# Mutations in a nanobody against an HTH IS21-type domain-containing protein

The target was an HTH IS21-type domain-containing protein from Actinomycetota: MELYQSIRNAVSKEGLSIRATAKEFKVHRREVRRALASAIPPERKTTIKMRPKLGPYESTIRAWLTEDLKVPKKQRHTATRIWQRLVDECGADVSVSAVRVMVRELRS

The starting nanobody, numbered sequentially along its chain, was: DVQLQESGGGLVQAGGSLRLSCAASGSISSFDVMGWWRQAPGKEREFVARIDLYGNTRLADSVKGRFTISIDSAENTLALQMNRLKPEDTAVYYCFALRGTIYWGQGTQVTVSS

Predicted structure:
Amino acid sequence: MELYQSIRNAVSKEGLSIRATAKEFKVHRREVRRALASAIPPERKTTIKMRPKLGPYESTIRAWLTEDLKVPKKQRHTATRIWQRLVDECGADVSVSAVRVMVRELRS
Amino acid sequence: DVQLQESGGGLVQAGGSLRLSCAASGSISSFDVMGWWRQAPGKEREFVARIDLYGNTRLADSVKGRFTISIDSAENTLALQMNRLKPEDTAVYYCFALRGTIYWGQGTQVTVSS
Repeated sequence: MELYQSIRNAVSKEGLSIRATAKEFKVHRREVRRALASAIPPERKTTIKMRPKLGPYESTIRAWLTEDLKVPKKQRHTATRIWQRLVDECGADVSVSAVRVMVRELRS
Repeated sequence: DVQLQESGGGLVQAGGSLRLSCAASGSISSFDVMGWWRQAPGKEREFVARIDLYGNTRLADSVKGRFTISIDSAENTLALQMNRLKPEDTAVYYCFALRGTIYWGQGTQVTVSS
């Protein structure tokens, strides 16, 4: 995985072509393409790696959901309430839909 | 327990610059998000800027192009560079940090005179 990250950085941050990156890292071009493909998940809105705006807030959402387990179900956060707190208290720039998906995943 | 301490506030003339700092009692790299809020007299607190652990920033529209938020790892501080200050930027500026819990500083006064 660290090799693949170095390959991705060479292409994305340093602007090297696939051919140049393969030569630099002494790997076949298909390995360069594999590294690029493995870091760019297809249309996955639900993972932290695919959600750069929401990912930094995952640990906070987990903490709030964990605190919910200490109170009666009627007092627990809805996903909309979590979203409202992220925007109002944490400066998040995220959609309520993204928060609903993450809350569903974290609860399962 | 996390403690946040702001510094760098003061009096500055309109058009001037000021740099705020926020020091944390532990490593600032441990926070998921850090940022700044401000409160002017008689108004509610207003979001100013935040930076996340990946370095992505968001600034309020009222300060875009004038303020820059950054982390100084060597000094273990969060910074807010404020350029082209206006009288309407006068407020108490609060540092905040997020790590499961939201932590607030006690605030530093910024006063911009004409």

All structures and binding outcomes here are computational predictions, and none has been measured.

1. With p.Phe31Leu and p.Arg58Lys, the predicted association with the target seemed to hold, and the parent sequence stayed unchanged. Neither side chain at CDR1 position 31 made steady contact. In CDR2, Arg58 had hydrogen-bonded to the backbone of target Gly91 and Ala92, whereas Lys58 only grazed them and Asp93, so those bonds appeared dispensable in this pairing.

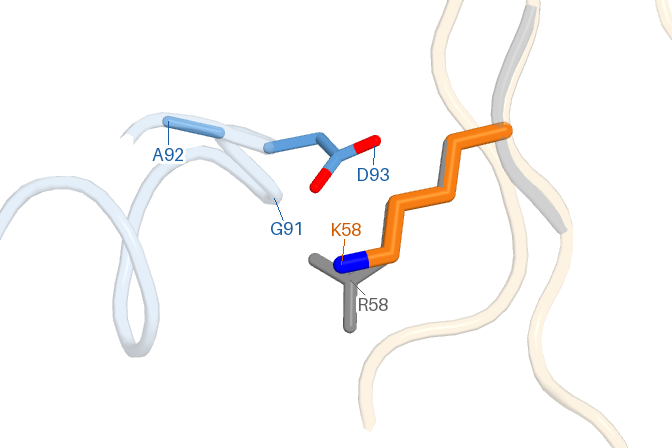
The p.Arg58Lys site by target Gly91, Ala92 and Asp93, old binder overlaid on the new pose, with the old side chain gray, the new orange and target residues blue. Dashes in these pictures mark polar contacts in a single prediction; the description keeps to bonds found in a majority of the models.

2. The p.Phe96Val and p.Leu98Phe variant was predicted to bind worse and was dropped. In CDR3, Phe96 had brushed target Cys90, and Leu98 had nestled against target Tyr57, Thr60 and Cys90. The variant could not be placed reliably, leaving open whether the smaller residue at 96 or the bulkier one at 98 was responsible.

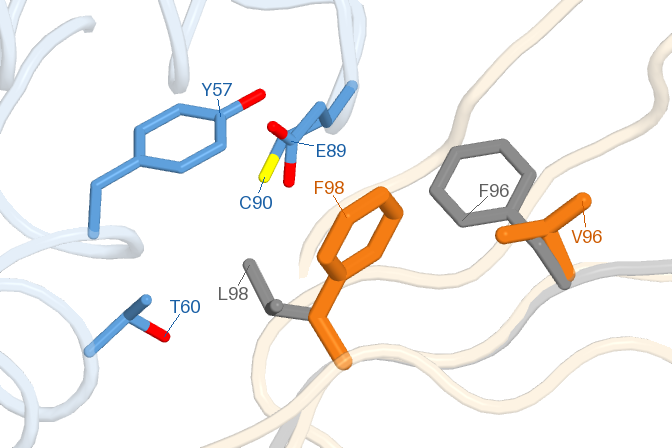
Mutations p.Leu98Phe and p.Phe96Val overlaid on the earlier pose, with target Tyr57, Thr60, Glu89 and Cys90.

3. Relative to the parent sequence, p.Phe96Trp seemed to favor complex formation in the model, and it was carried forward. Where phenylalanine had scarcely reached target Cys90, the larger indole packed against it. That nonpolar contact apparently outweighed two packing losses, between binder Trp37 and target Asp88 and between binder Ile102 and target Cys90.

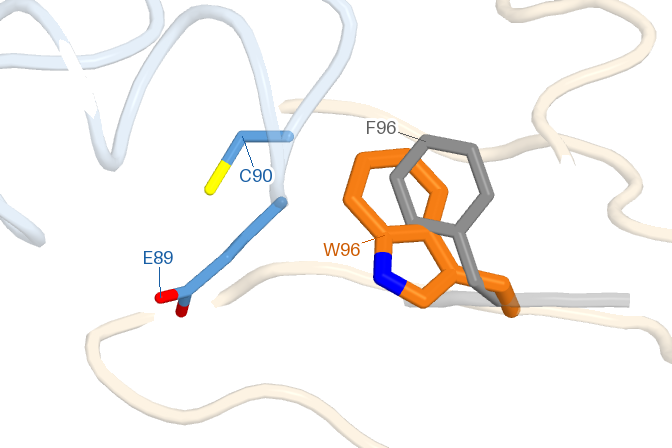
The p.Phe96Trp site with target Glu89 and Cys90.

4. With p.Leu53Trp and p.Tyr54Arg, the predicted association deteriorated sharply, and the pair was discarded. Both original CDR2 residues had rested on target Pro56, whose ring suits nonpolar and aromatic partners. No dependable binding mode emerged, and the effects of added bulk and added charge could not be separated.

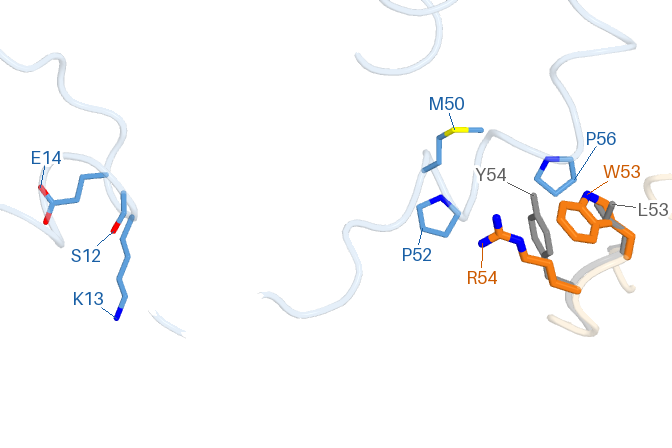
Mutations p.Tyr54Arg and p.Leu53Trp with target residues including Met50, Pro52 and Pro56.

5. The p.Leu98Tyr variant was expected to bind far worse and was set aside. Leu98 had fitted among target Tyr57, Thr60 and Cys90, while the tyrosine version had no convincing placement. I would infer that this spot lacked room for a rigid aromatic ring, which also fitted the phenylalanine result in variant 2.

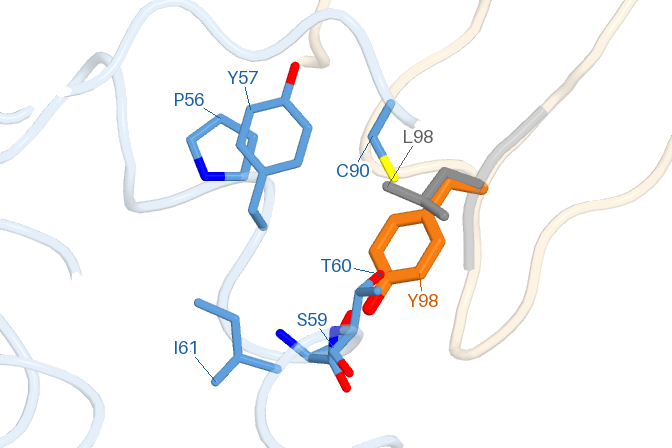
Mutation p.Leu98Tyr overlaid on the earlier pose, with target residues including Tyr57, Thr60 and Cys90.

6. Compared with the parent sequence, p.Trp96Val strongly disfavored the modelled complex, so tryptophan stayed. The indole had packed against target Cys90; with valine, the binder's position became uncertain. Valine is also hydrophobic but much shorter, which suggested that reach and surface area mattered here.

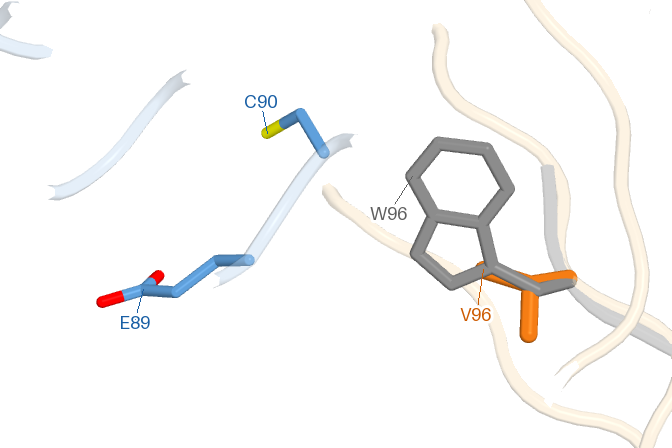
Mutation p.Trp96Val overlaid on the earlier pose, with target Glu89 and Cys90.

7. With p.Phe31Leu and p.Leu53Lys, the computed association improved, and both joined Trp96 in the parent sequence. Position 31 again made no steady contact, and Lys53 only skimmed target Pro56, where leucine had packed. The contacts did not explain the gain, and neither mutation had been tested alone.

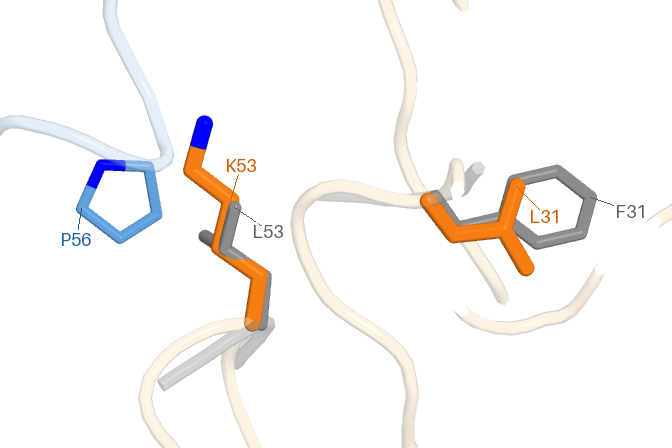
Mutations p.Leu53Lys and p.Phe31Leu with target Pro56.

8. The p.Arg99Ser and p.Gly100Leu variant was predicted to bind worse and was not kept. In CDR3, Ser99 lost arginine's faint contact with target Ser59, and Leu100 packed against that serine in place of glycine's backbone hydrogen bond. Binder Ile102 gained packing on target Glu89, but the added packing apparently did not make up for the losses.

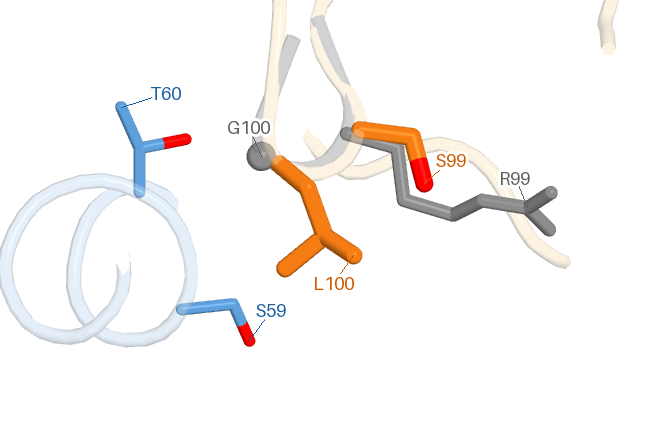
Mutations p.Gly100Leu and p.Arg99Ser with target Ser59 and Thr60, the old binder overlaid on the new pose.

9. Against the parent sequence, p.Tyr54Arg with p.Trp96Ser was computed to disfavor complex formation heavily, and both were rejected. They removed the aromatic rings lying on target Pro56 and Cys90, and no reliable arrangement remained. Serine at 96 was probably too small, as valine had seemed to be, though Arg54 could also have contributed.

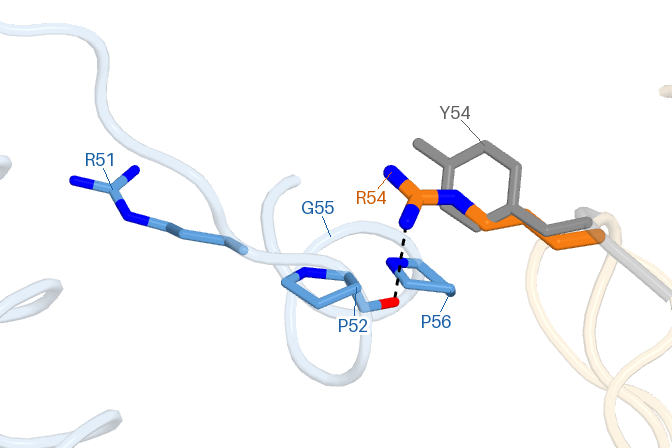
The p.Tyr54Arg site with target Arg51, Pro52, Gly55 and Pro56.

10. With p.Val33Trp, the modelled association weakened greatly, and valine was retained. This compact CDR1 side chain had sat against target Tyr57, whereas the tryptophan variant found no credible fit. Most likely an indole was too large for the space beside the tyrosine.

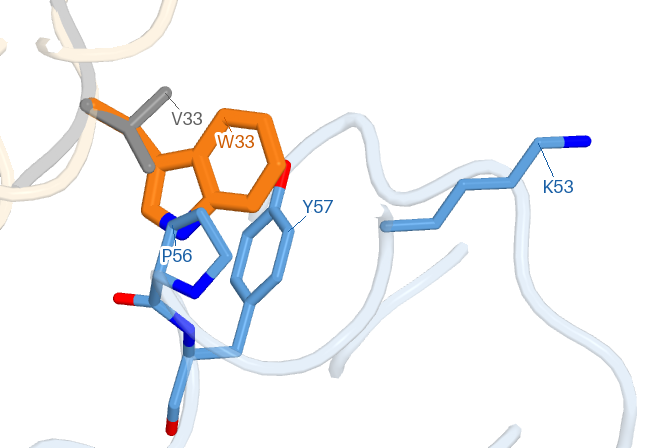
Mutation p.Val33Trp overlaid on the earlier pose, with target Lys53, Pro56 and Tyr57.

11. The p.Tyr54Lys variant was predicted to bind far worse and was dropped. Tyr54 had lain against target Pro56, and with lysine the complex was poorly defined. This single change suggested that a flexible, charged chain could not replace a flat ring on the proline, consistent with both Arg54 variants.

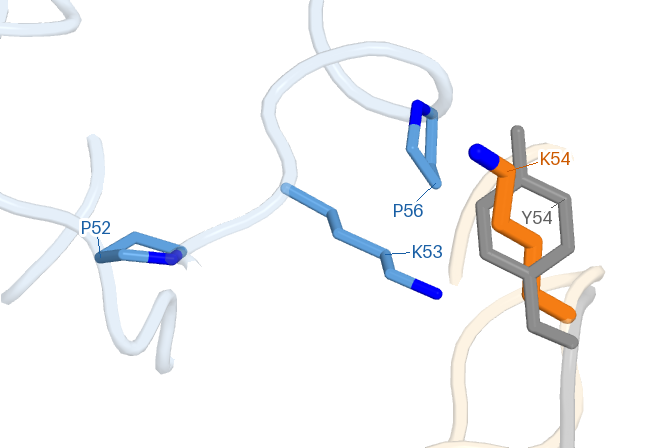
The p.Tyr54Lys site with target Pro52, Lys53 and Pro56.

12. Relative to the parent sequence, p.Asp32Asn with p.Asp52Gln seemed to disfavor the predicted complex strongly, and neither was adopted. Both aspartates had packed against target Pro56, and Asp32, in CDR1, had also hydrogen-bonded to target Ser59. The variant's placement was unresolved. Losing either negative charge, or lengthening the CDR2 side chain at 52, might have been the cause.

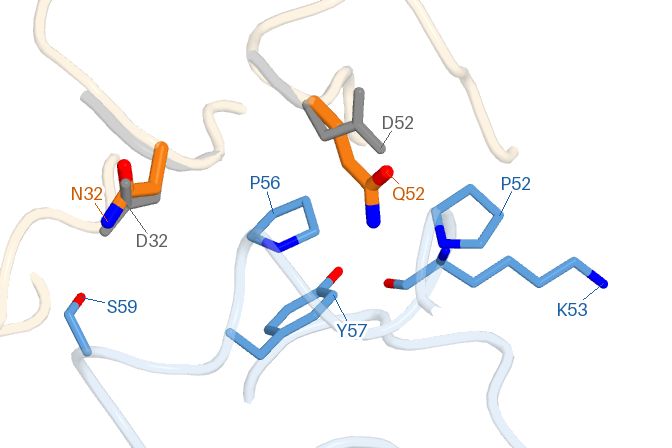
Mutations p.Asp32Asn and p.Asp52Gln overlaid on the earlier pose, with target residues including Pro56 and Ser59.

13. With p.Tyr54Leu, the computed association deteriorated, and tyrosine stayed. Leucine still packed against target Pro56, and the penalty was smaller than with lysine. A nonpolar side chain therefore seemed a partial substitute, with the aromatic face probably matching the proline ring better.

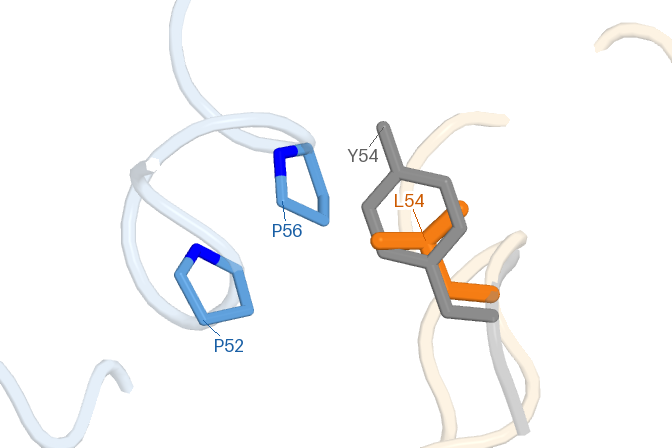
The p.Tyr54Leu site with target Pro52 and Pro56.

14. The p.Asp52Gln and p.Gly100Lys variant was expected to bind much worse and was discarded. Asp52 had rested against target Pro56, and the Gly100 backbone had hydrogen-bonded to target Ser59; the variant gave no trustworthy model of the complex. Gln52 had now featured in two large losses, but always with another mutation, so it remained only a suspect.

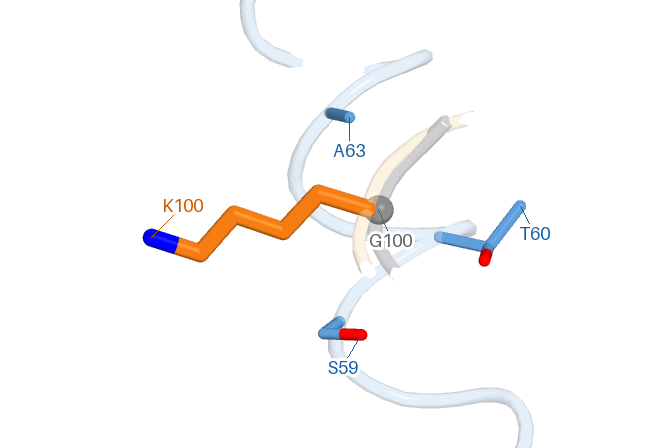
Mutation p.Gly100Lys overlaid on the earlier pose, with target Ser59, Thr60 and Ala63.

15. Compared with the parent sequence, p.Ser29Leu with p.Ile102Ser was predicted to favor complex formation, and both were carried forward. CDR1 position 29 had no steady contact before or after, and in CDR3, Ser102 gave up isoleucine's marginal contacts with target Glu89 and Cys90. Neither residue gained a contact that could explain the improvement, so an indirect effect on the loops was possible.

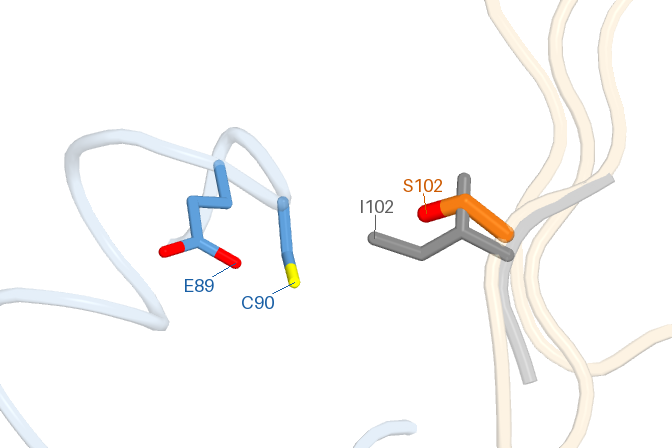
The p.Ile102Ser site with target Glu89 and Cys90.

16. With p.Asp32His and p.Gly100Leu, the modelled association fell off steeply, and the pair was rejected. In the updated parent sequence, Asp32 hydrogen-bonded to target Ser59, and the Gly100 backbone now bonded to target Thr60. The variant could not be positioned with confidence. Disturbing two neighboring polar contacts at once may have been too costly.

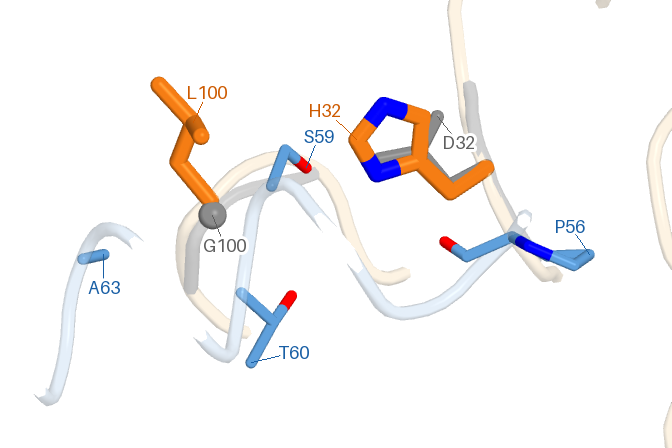
Mutations p.Asp32His and p.Gly100Leu overlaid on the earlier pose, with target Pro56, Ser59, Thr60 and Ala63.

17. The p.Val33Ile and p.Asp52Glu variant was predicted to bind far worse and was set aside. Val33 had packed against target Tyr57 and Asp52 against target Pro56, and no clear binding mode survived. Each mutation preserved the chemistry while adding one carbon, which suggested a tight size limit at one or both positions.

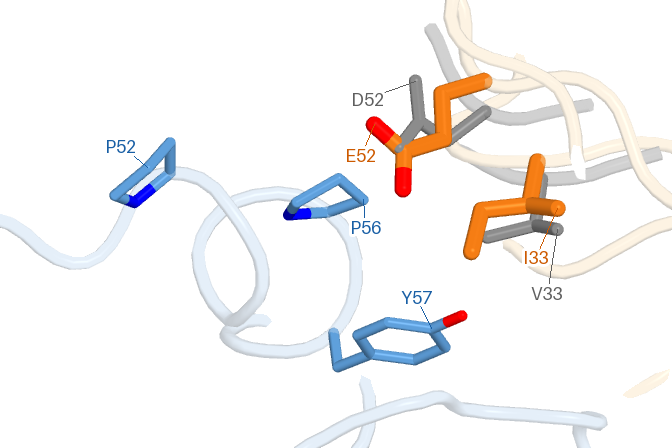
Mutations p.Val33Ile and p.Asp52Glu overlaid on the earlier pose, with target Pro52, Pro56 and Tyr57.

18. Against the parent sequence, p.Tyr54Asn with p.Leu98Phe strongly disfavored the computed complex, and neither was kept. Tyr54 had covered target Pro56, and Leu98 had contacted target Tyr57, Thr60 and Cys90; the variant's orientation was uncertain. Both changes echoed earlier single-mutation losses, a polar residue at 54 and a ring at 98, so either could have been responsible.

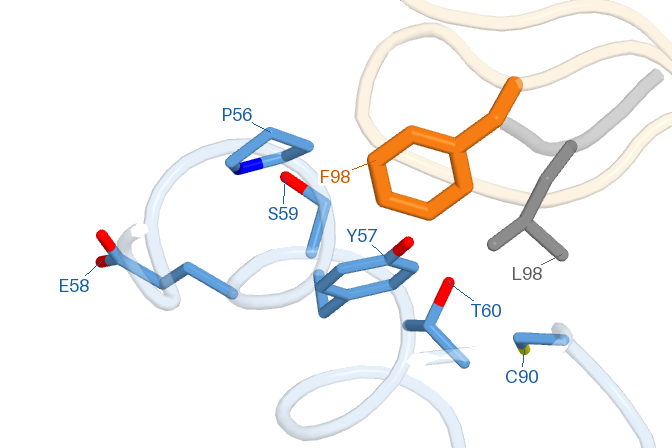
The p.Leu98Phe site with target residues including Tyr57, Thr60 and Cys90.

19. With p.Lys53Met and p.Gly100Leu, the predicted association held about level, and the parent sequence was retained. Lys53 had grazed target Pro56, and Met53 touched it just as lightly, along with target Leu3, Tyr4, Glu31 and Gly55. Leu100 traded the backbone hydrogen bond to target Thr60 for packing against target Ser59 and Ala63, while binder Asp32 lost its bond to Ser59. The new packing may have offset the lost bonds.

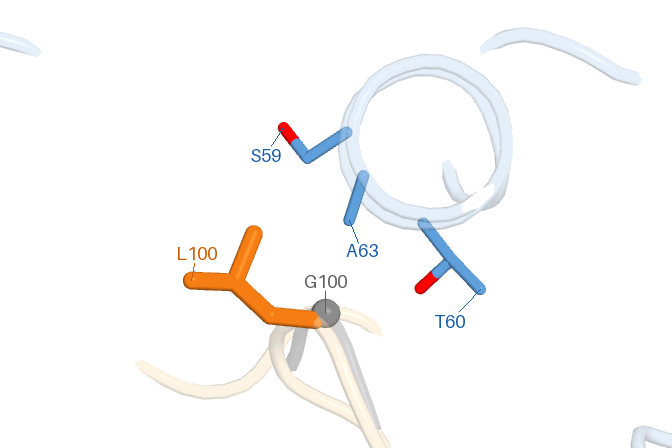
The p.Gly100Leu site with target Ser59, Thr60 and Ala63, the old binder overlaid on the new pose.

The best design overall was variant 15, which carried p.Ser29Leu, p.Phe31Leu, p.Leu53Lys, p.Phe96Trp and p.Ile102Ser. It was predicted to bind far better than the starting nanobody, with a confidently modelled interface.

Its sequence was: DVQLQESGGGLVQAGGSLRLSCAASGSILSLDVMGWWRQAPGKEREFVARIDKYGNTRLADSVKGRFTISIDSAENTLALQMNRLKPEDTAVYYCWALRGTSYWGQGTQVTVSS

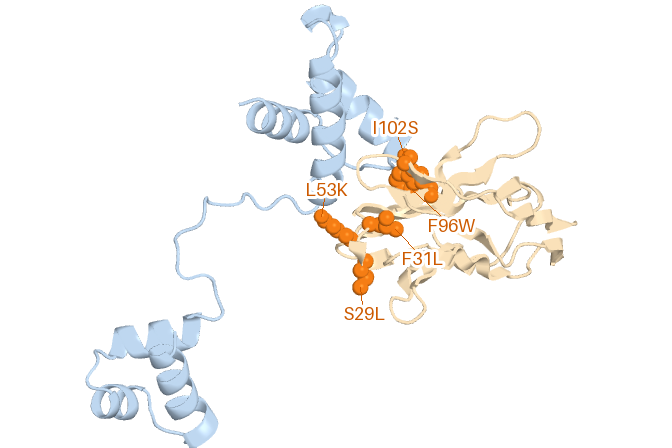
The whole final complex, with the target pale blue, the binder pale orange and side chains that differ from the start as orange spheres.

The predictions favored a binder that fitted closely over two target patches, one running from Pro56 to Thr60 and the other from Glu89 to Gly91. The best-supported preferences were a large aromatic, Trp96, on target Cys90; another aromatic, Tyr54, on target Pro56; aliphatic Leu98 among target Tyr57, Thr60 and Cys90; and compact Val33 against target Tyr57.

They also favored keeping short, acidic Asp32 by target Ser59 and Asp52 by target Pro56, although these were changed only in pairs. Gly100 supplied a backbone hydrogen bond to target Thr60, but leucine was tolerated there in one combination. Binder Arg50 hydrogen-bonded to target Tyr57 and the Gly91 backbone, and framework Trp37 and Phe47 packed against target Glu89 and Gly91, respectively; none of the three was varied. Binder positions 29, 31, 53, 58 and 102 appeared more permissive.

The changes to avoid, on these predictions, were small residues at binder position 96, aromatics at 98, charged or small polar residues at 54, and larger side chains at 33 and probably 52.